# Antibody substitutions at a site on an HPt domain-containing protein

A methionine in a loop between helices marks this site on the target, an HPt domain-containing protein from Bacillota. Lysines and hydrophobic side chains lie nearby. Every structure and binding outcome described here comes from computational prediction, not measurement.

Target sequence: MGNFKSVFEAYGGDYDVTMSRFMGKETLYMKILGMMFQDENLKKLGTAIEENDLDAAFEAAHTLKGVAGNLGLTPFYDSVCRIVEPIRNREEREDYTQMYQEIQDEFSRVDELWKELSALGN

Starting antibody Fv: VH: QVQLVQSGAEVKKPGASVKVSCKASGYTFTDYDINWVRQATGQGLEWMGWINPKNGKTGYAQKFQGRVTMTRNTSISTAYMELSSLRSEDTAVYYCARDTDDDDNAALAYWGQGTTVTVSS VL: QSVLTQPPSVSAAPGQKVTISCSGSSSKVAIDVASWYQQLPGTAPKLLIYDANKRASGIPDRFSGSKSGTSATLGITGLQTGDEADYYCGTLILDGMVSIVFGGGTKLTVL

Structure prediction before any mutation:
């Protein structure tokens, strides 16, 4: 039996905690999750890192962290958290590009989750 | 046709409680949440909370936490909102409302006619 | 403090076009799912627009919705005297728990 809870938890999310934020409504969750793919902050983070603009990078990363946390996207959330604190402190680091690539990889797994969950709604 | 019919107007003294009913028809009552929204005279709309009629779970706006109780009776397709420790600023029209058929509570498509509650000494 | 900001009033003559804005403060406001309500005097609100740009059943196409950035906009063309009402935007705020928030309302006067 493929269901929303089993798919979400196989991804690495906590279904009960997450759905409590969305009135227990999977349809509401899907509507808000879908908006994340139109959000520009992942692109803004990449551009800011490329330009060494750590103020812009922090704003984008901090927004992504908030969104990922509210949506219970734990693997993606953790990848964003790894970059947020060094950027908050404006640390000069050689590995921001690598951290960003990890975030992009985790975002592609969120895209796969979205597709799996969308298929269940039929 | 989805229809929400509310109980009649109430006049209360400060410190009392009021319980407003909202009878639903034209759909399966347990399939959609009921939201409660109030509006003081000359003021805007203020969301109070929701109830899931299937299981009775609720979520309340922080402002009303501790004073509001939302319940339902599924056998008669009726939701209730009770507000306690009434003050003059609780004078308002109270509405029940249901979401669109998308069942996501993002917008409120069906509204009751409203119940005027007046709190005066 | 209102999370959604609307102009307090707008006016236009019959037959004209009017727009009403609804601006969310940054973060937490889900402007993409914004809704618009018409409230005639002494009546319950009536849903006009949901999901930012979808017309509710029975709403004429002279009512339209759009969004840009953190703002939603209601457009009314071919203005009629019966359009004189209060207009509210509403949306979801995601701050730990999802909740519903409304703008302060806009009074439309048709001259």
């Amino acid at each position: 039996m493929g269901n929303f809870k089993s798919v979400f938890e196989a991804y690495g999310g906590d279904y009960d905690v997450t759905m409590s934020r969305f009135m227990g409504k999977e349809t509401l969750y899907m509507k808000i999750l879908g908006m994340m793919f139109q959000d520009e902050n992942l692109k803004k983070l990449g551009t800011a890192i490329e330009e060494n603009d750590l103020d812009a990078a922090f704003e984008a990363a901090h927004t992504l962290k908030g969104v990922a946390g509210n949506l219970g996207l734990t693997p993606f959330y953790d990848s964003v958290c790894r970059i947020v604190e060094p950027i908050r402190n404006r640390e000069e680091r050689e590995d921001y590009t690598q951290m960003y690539q990890e975030i992009q990889d985790e975002f592609s797994r969120v895209d796969e989750l979205w597709k799996e969950l969308s298929a269940l709604g039929n | 046709q989805v229809q929400l019919v509310q109980s009649g107007a109430e006049v209360k003294k400060p410190g009392a409680s009021v319980k407003v009913s909202c009878k639903a028809s034209g759909y399966t009552f347990t399939d959609y949440d009921i939201n409660w929204v109030r509006q003081a005279t000359g003021q805007g709309l203020e969301w109070m909370g929701w109830i899931n009629p299937k299981n009775g779970k609720t979520g309340y706006a922080q402002k009303f936490q501790g004073r509001v109780t939302m319940t339902r009776n599924t056998s008669i397709s009726t939701a209730y909102m009770e507000l306690s420790s009434l003050r003059s600023e609780d004078t308002a029209v109270y509405y029940c409302a249901r979401d669109t058929d998308d069942d996501d509570n993002a917008a409120l498509a069906y509204w009751g006619q409203g119940t005027t509650v007046t709190v005066s000494s | 403090q209102s999370v959604l900001t609307q102009p307090p009033s707008v006016s236009a003559a019959p037959g004209q076009k009017v727009t009403i804005s609804c601006s969310g403060s940054s973060s937490k406001v889900a402007i993409d799912v914004a809704s618009w309500y018409q409230q005639l005097p002494g009546t319950a609100p009536k849903l006009l627009i949901y999901d930012a740009n979808k017309r509710a059943s029975g709403i004429p196409d002279r009512f339209s919705g759009s969004k840009s950035g953190t703002s939603a906009t209601l457009g009314i063309t071919g203005l009629q005297t019966g359009d004189e009402a209060d207009y509210y935007c509403g949306t979801l705020i995601l701050d730990g728990m999802v909740s519903i928030v409304f703008g302060g309302g806009t009074k439309l006067t048709v001259l």

Antibody residues are labelled VH or VL and numbered sequentially along each chain; unlabelled residues belong to the target. At the start, VH W50 rests against the loop methionine, M23, antibody aspartates pair with K25 and K31, and CDR-L3 lies across F22, L28 and I32. Each trial is compared with the parent, the best design so far.

## Trial 1: VH D102→H

Q: What happens when histidine replaces VH D102 in CDR-H3?

A: Predicted binding is about the same, and the parent stays. Neither side chain keeps a lasting contact with the target, which may be why removing the negative charge matters little.

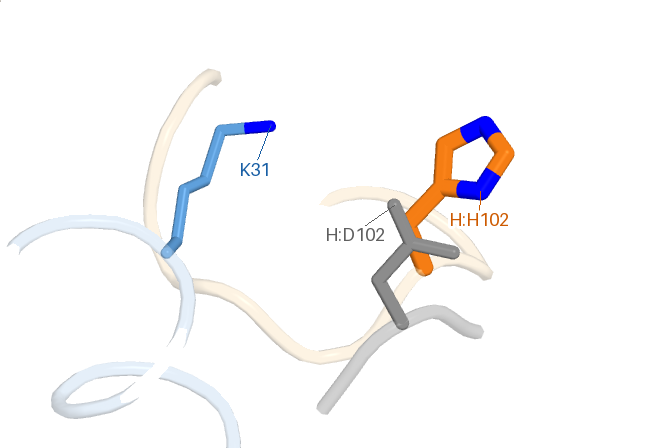
VH D102→H near K31, with the old side chain gray, the new one orange and the target residue blue. Here and below, any dashes link polar atoms that lie close in one sampled model; the text goes by what most predictions agree on, which may be fewer bonds.

## Trial 2: VL G96→I

Q: How does isoleucine fare in place of VL G96 in CDR-L3?

A: The substitution is computed to be neutral and is not kept. Like glycine, isoleucine only grazes R21 and N70. Nearby, VL V98 gains packing against R21, while VL L94 loses F22 and N70 and VL A30 loses M35.

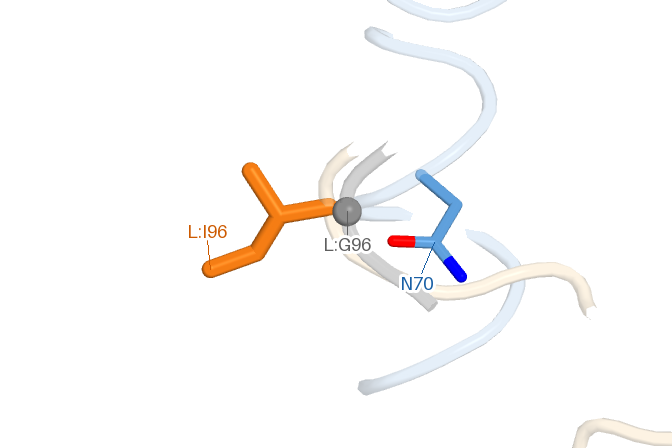
VL G96→I beside target N70.

## Trial 3: VH D33→L and VH W50→E

Q: What follows from pairing VH D33→L in CDR-H1 with VH W50→E in CDR-H2?

A: The result is a comparable predicted binder, so neither substitution is carried forward. Leucine lies against M23 and K25 but cannot make the aspartate's salt bridge to K25. Glutamate touches M23, as tryptophan does. VH D103 loses its bonds to K25 and T27, but VH D99 takes up pairing with K25, which may compensate.

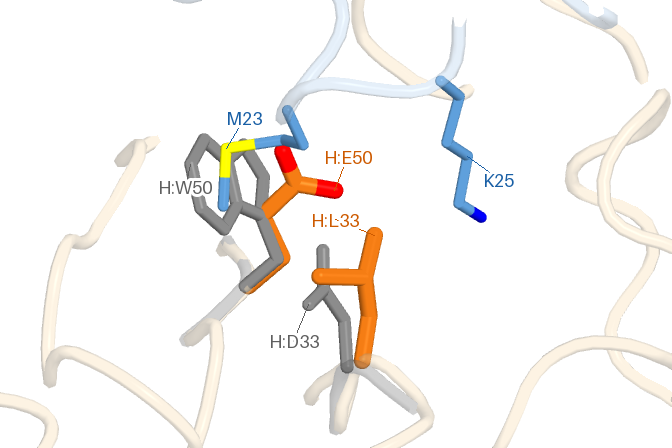
VH D33→L and VH W50→E near M23 and K25, with the old binder laid onto the new pose.

## Trial 4: VL V33→F

Q: What does phenylalanine do in place of VL V33 in CDR-L1?

A: It makes a better predicted binder, which becomes the parent. Valine reaches only K31, whereas the ring spans K31, I32 and M35. Covering this largely nonpolar stretch of helix probably outweighs the loss of the salt bridge from VH D104 to K31 and the backbone hydrogen bond between VH D103 and T27.

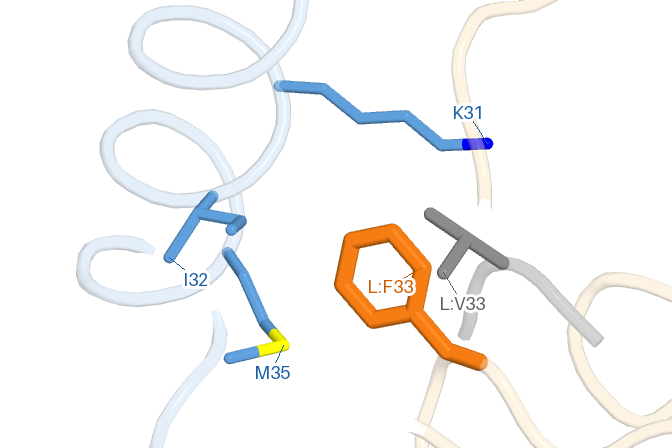
VL V33→F with target K31, I32 and M35.

## Trial 5: VL F33→H and VL D95→L

Q: How does the design respond to VL F33→H together with VL D95→L in CDR-L3?

A: The pair is computed to be unfavorable, and the parent stands. Histidine retains K31 and M35 but loses I32, plausibly because a smaller, polar ring suits that hydrophobic side chain less well. VL D95 only brushes N70, and its leucine replacement finds no stable partner. Either substitution could be responsible.

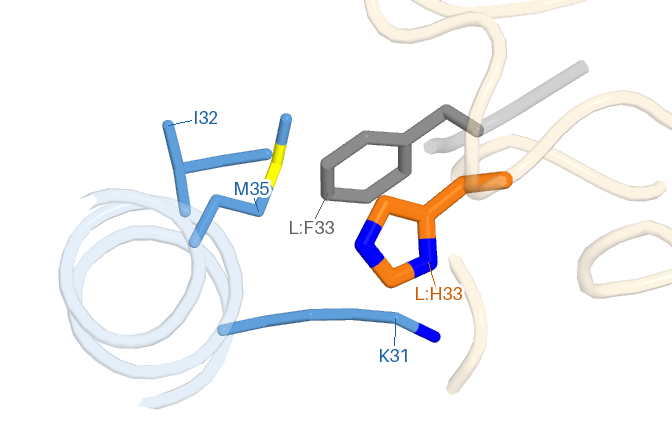
VL F33→H with target K31, I32 and M35.

## Trial 6: VL S27→N and VL G96→M

Q: What comes of combining VL S27→N in CDR-L1 with VL G96→M?

A: This design is a poorer predicted binder and is set aside. Serine sits against T63, which asparagine hardly reaches. With methionine at VL 96, a backbone hydrogen bond switches from N70 to R21, and neighboring VL M97 loses its packing on R21. The loop may be seated less well, though the two substitutions cannot be separated.

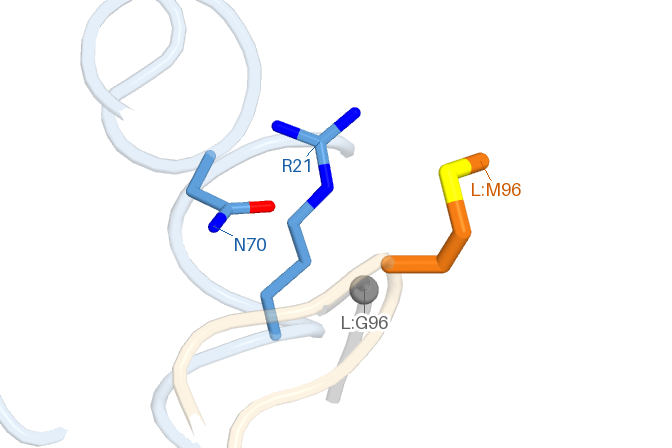
VL G96→M with target R21 and N70.

## Trial 7: VL A30→P

Q: What is the effect of proline in place of VL A30 in CDR-L1?

A: Computed binding hardly changes, so alanine stays. Its packing against M35 fades to a light touch with proline. Elsewhere, VH N55 and VH K57 let go of M23 while contacts form with T27, L28 and K31, perhaps an even exchange.

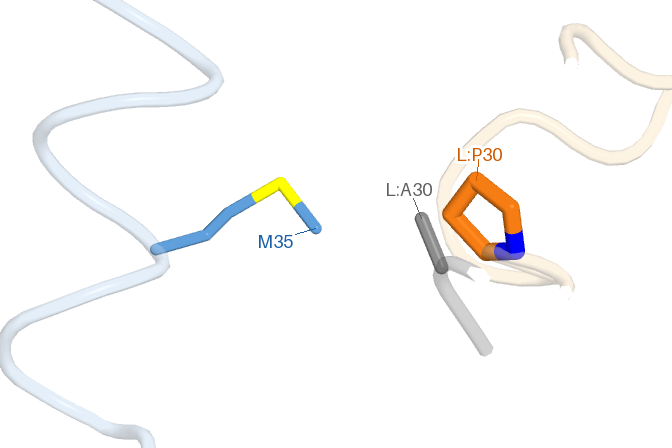
VL A30→P beside target M35.

## Trial 8: VH D33→N

Q: What if VH D33 becomes asparagine, similar in shape but uncharged?

A: The substitution is computed to be favorable and joins VL F33 in the parent. Aspartate lies against K25 and forms a salt bridge with it; asparagine instead hydrogen-bonds to the backbone of M23. Its amide can donate a hydrogen bond, as neither aspartate nor leucine can through its side chain, which may explain the gain.

The surroundings also rearrange. VH W47 in the framework meets M23 and VH D103 bonds to T27, while VH N52, VH N55 and VH K57 release M23.

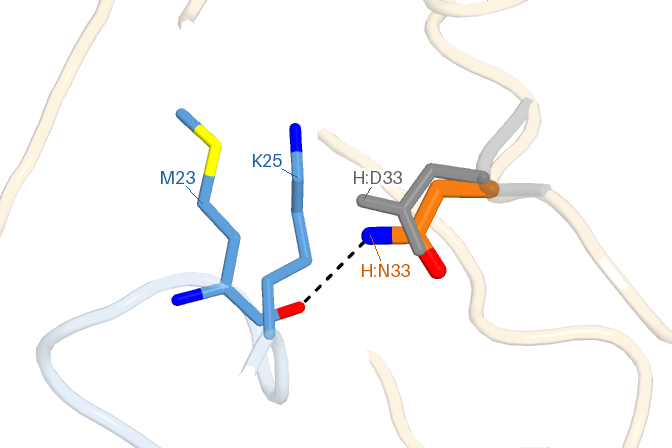
VH D33→N near M23 and K25, with the old binder laid onto the new pose.

## Trial 9: VL A30→L and VL V98→L

Q: How do leucines fare in place of both VL A30 in CDR-L1 and VL V98 in CDR-L3?

A: Together they give a better predicted binder, and both are carried forward. VL A30 has no persistent contact in this parent, whereas leucine reaches I32. VL 98 keeps its main-chain hydrogen bond with R21 and its contact with F22, but trades packing on R21 and M23 for L28 and I32. The longer side chains seem to fill the hydrophobic patch more fully, although neither is tested alone.

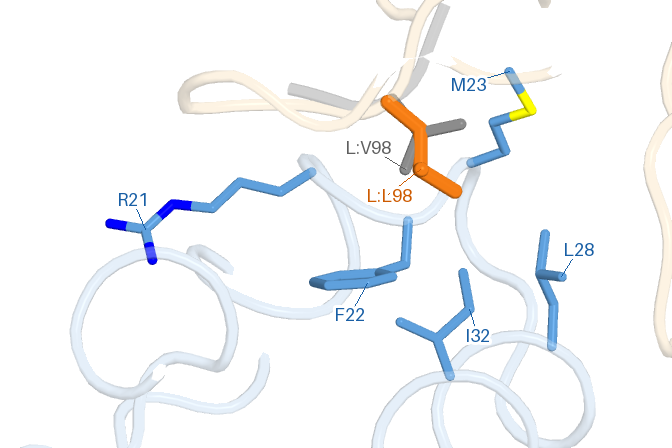
VL V98→L with target R21, F22, M23, L28 and I32.

## Trial 10: VL I100→T

Q: What happens with polar threonine in place of VL I100 in CDR-L3?

A: The change is computed to be neutral, leaving the parent as it is. Isoleucine rests on M23, while the smaller threonine only skims it. That contact appears to contribute little.

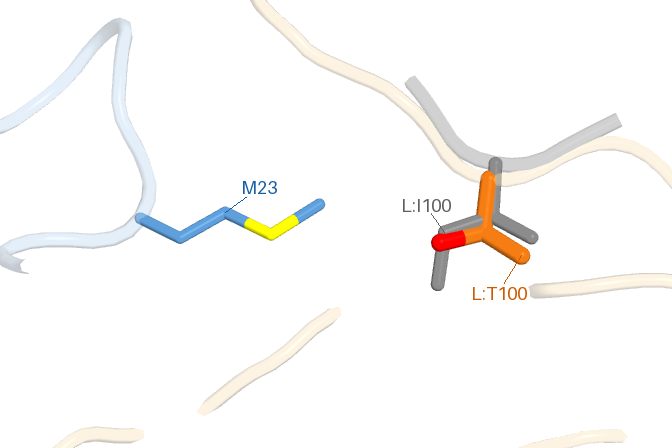
VL I100→T beside target M23.

## Trial 11: VL G96→E

Q: How does a charged glutamate fare in place of VL G96?

A: It yields a similar predicted binder and is not adopted. The backbone hydrogen bond with N70 survives and the acid finds no salt bridge, suggesting that the side chain is merely tolerated.

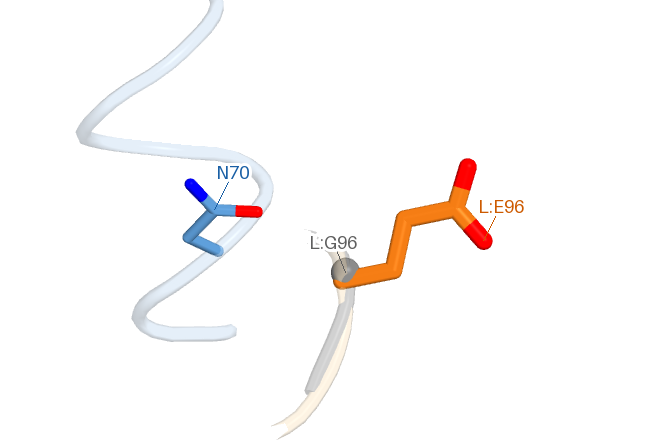
VL G96→E beside target N70.

## Trial 12: VL I100→V

Q: What does shortening VL I100 to valine do?

A: Predicted binding stays level, and the parent keeps isoleucine. Valine, like threonine, makes only glancing contact with M23. A smaller residue seems acceptable here whether polar or not.

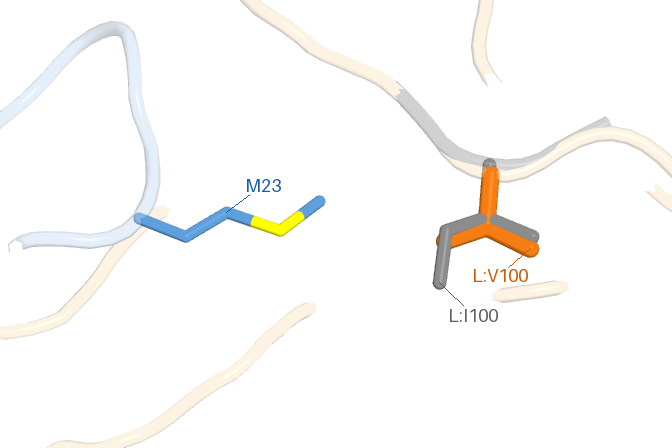
VL I100→V beside target M23.

## Trial 13: VH N33→D and VL F33→L

Q: What results from VH N33→D combined with VL F33→L?

A: The design is a far poorer predicted binder and is dropped. Aspartate regains the salt bridge with K25 but gives up the hydrogen bond to the M23 backbone. Leucine holds K31, I32 and M35 but misses L28, which the ring reaches in this parent. CDR-H3 also loses backbone hydrogen bonds with L28 and K25. This trial alone cannot apportion the damage.

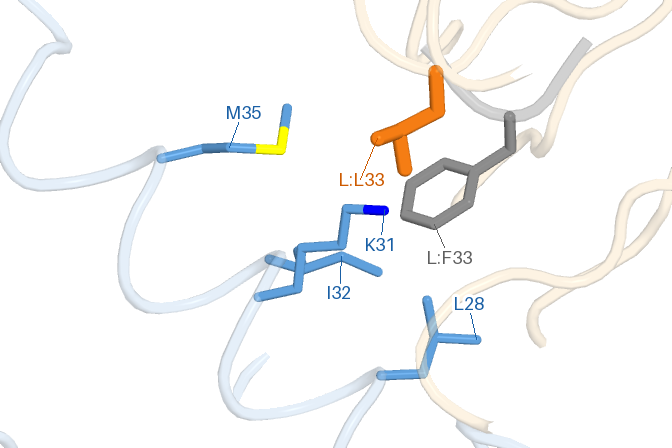
VL F33→L with target L28, K31, I32 and M35.

## Trial 14: VH N33→D

Q: What does VH N33→D do on its own?

A: It is computed to be strongly unfavorable, so asparagine remains. The bond to the M23 backbone disappears, and aspartate scarcely meets M23 or K25. Packing is also lost between VH A106 and M23, VL L94 and M36, and VL M97 and R21. A carboxylate probably fits badly where the target's backbone offers a partner for a donor. This substitution could account for the previous trial's large drop, leaving the effect of VL F33→L unresolved.

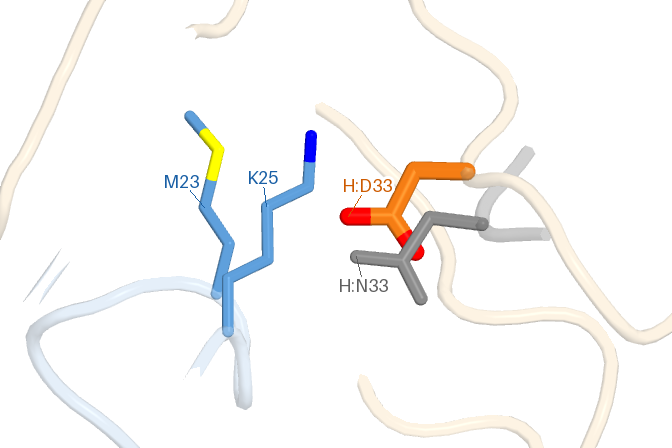
VH N33→D near target M23 and K25.

## The final design: VH D33→N with VL A30→L, V33→F and V98→L

The best design overall comes from trial 9. It is a far better predicted binder than the start, and its interface is modelled with confidence.

Final sequence: VH: QVQLVQSGAEVKKPGASVKVSCKASGYTFTDYNINWVRQATGQGLEWMGWINPKNGKTGYAQKFQGRVTMTRNTSISTAYMELSSLRSEDTAVYYCARDTDDDDNAALAYWGQGTTVTVSS VL: QSVLTQPPSVSAAPGQKVTISCSGSSSKVLIDFASWYQQLPGTAPKLLIYDANKRASGIPDRFSGSKSGTSATLGITGLQTGDEADYYCGTLILDGMLSIVFGGGTKLTVL

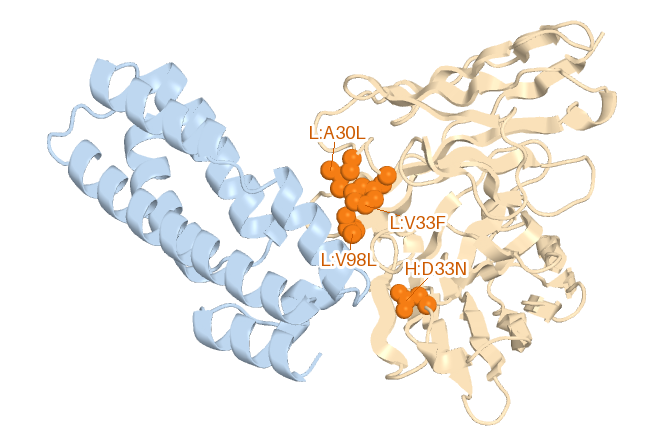
The whole final complex, with the target pale blue, the binder pale orange and side chains that differ from the start as orange spheres.

## What this target wants from a binder

At the M23 loop, the predictions favor a neutral hydrogen-bond donor, asparagine, at VH 33, with VH W47 and VH W50 against the methionine. Over L28, K31, I32 and M35 they favor a large nonpolar ring, phenylalanine, at VL 33. Single substitutions support both choices at position 33. Leucines at VL 30 and VL 98, both reaching I32, are favored as a pair.

In the final model, acids meet the lysines: VH D99 pairs with K25, and VH D104 and VL D51 with K31. VH 102 and VL 100 tolerate the replacements tried, as VL 96 does isoleucine or glutamate, without predicted gain.

The predictions argue most strongly against aspartate at VH 33, even with K25 nearby. They also disfavor VL H33 combined with VL L95, and VL N27 combined with VL M96. Overall, they favor hydrogen bonding to the loop's backbone and broad hydrophobic cover of the adjoining helix.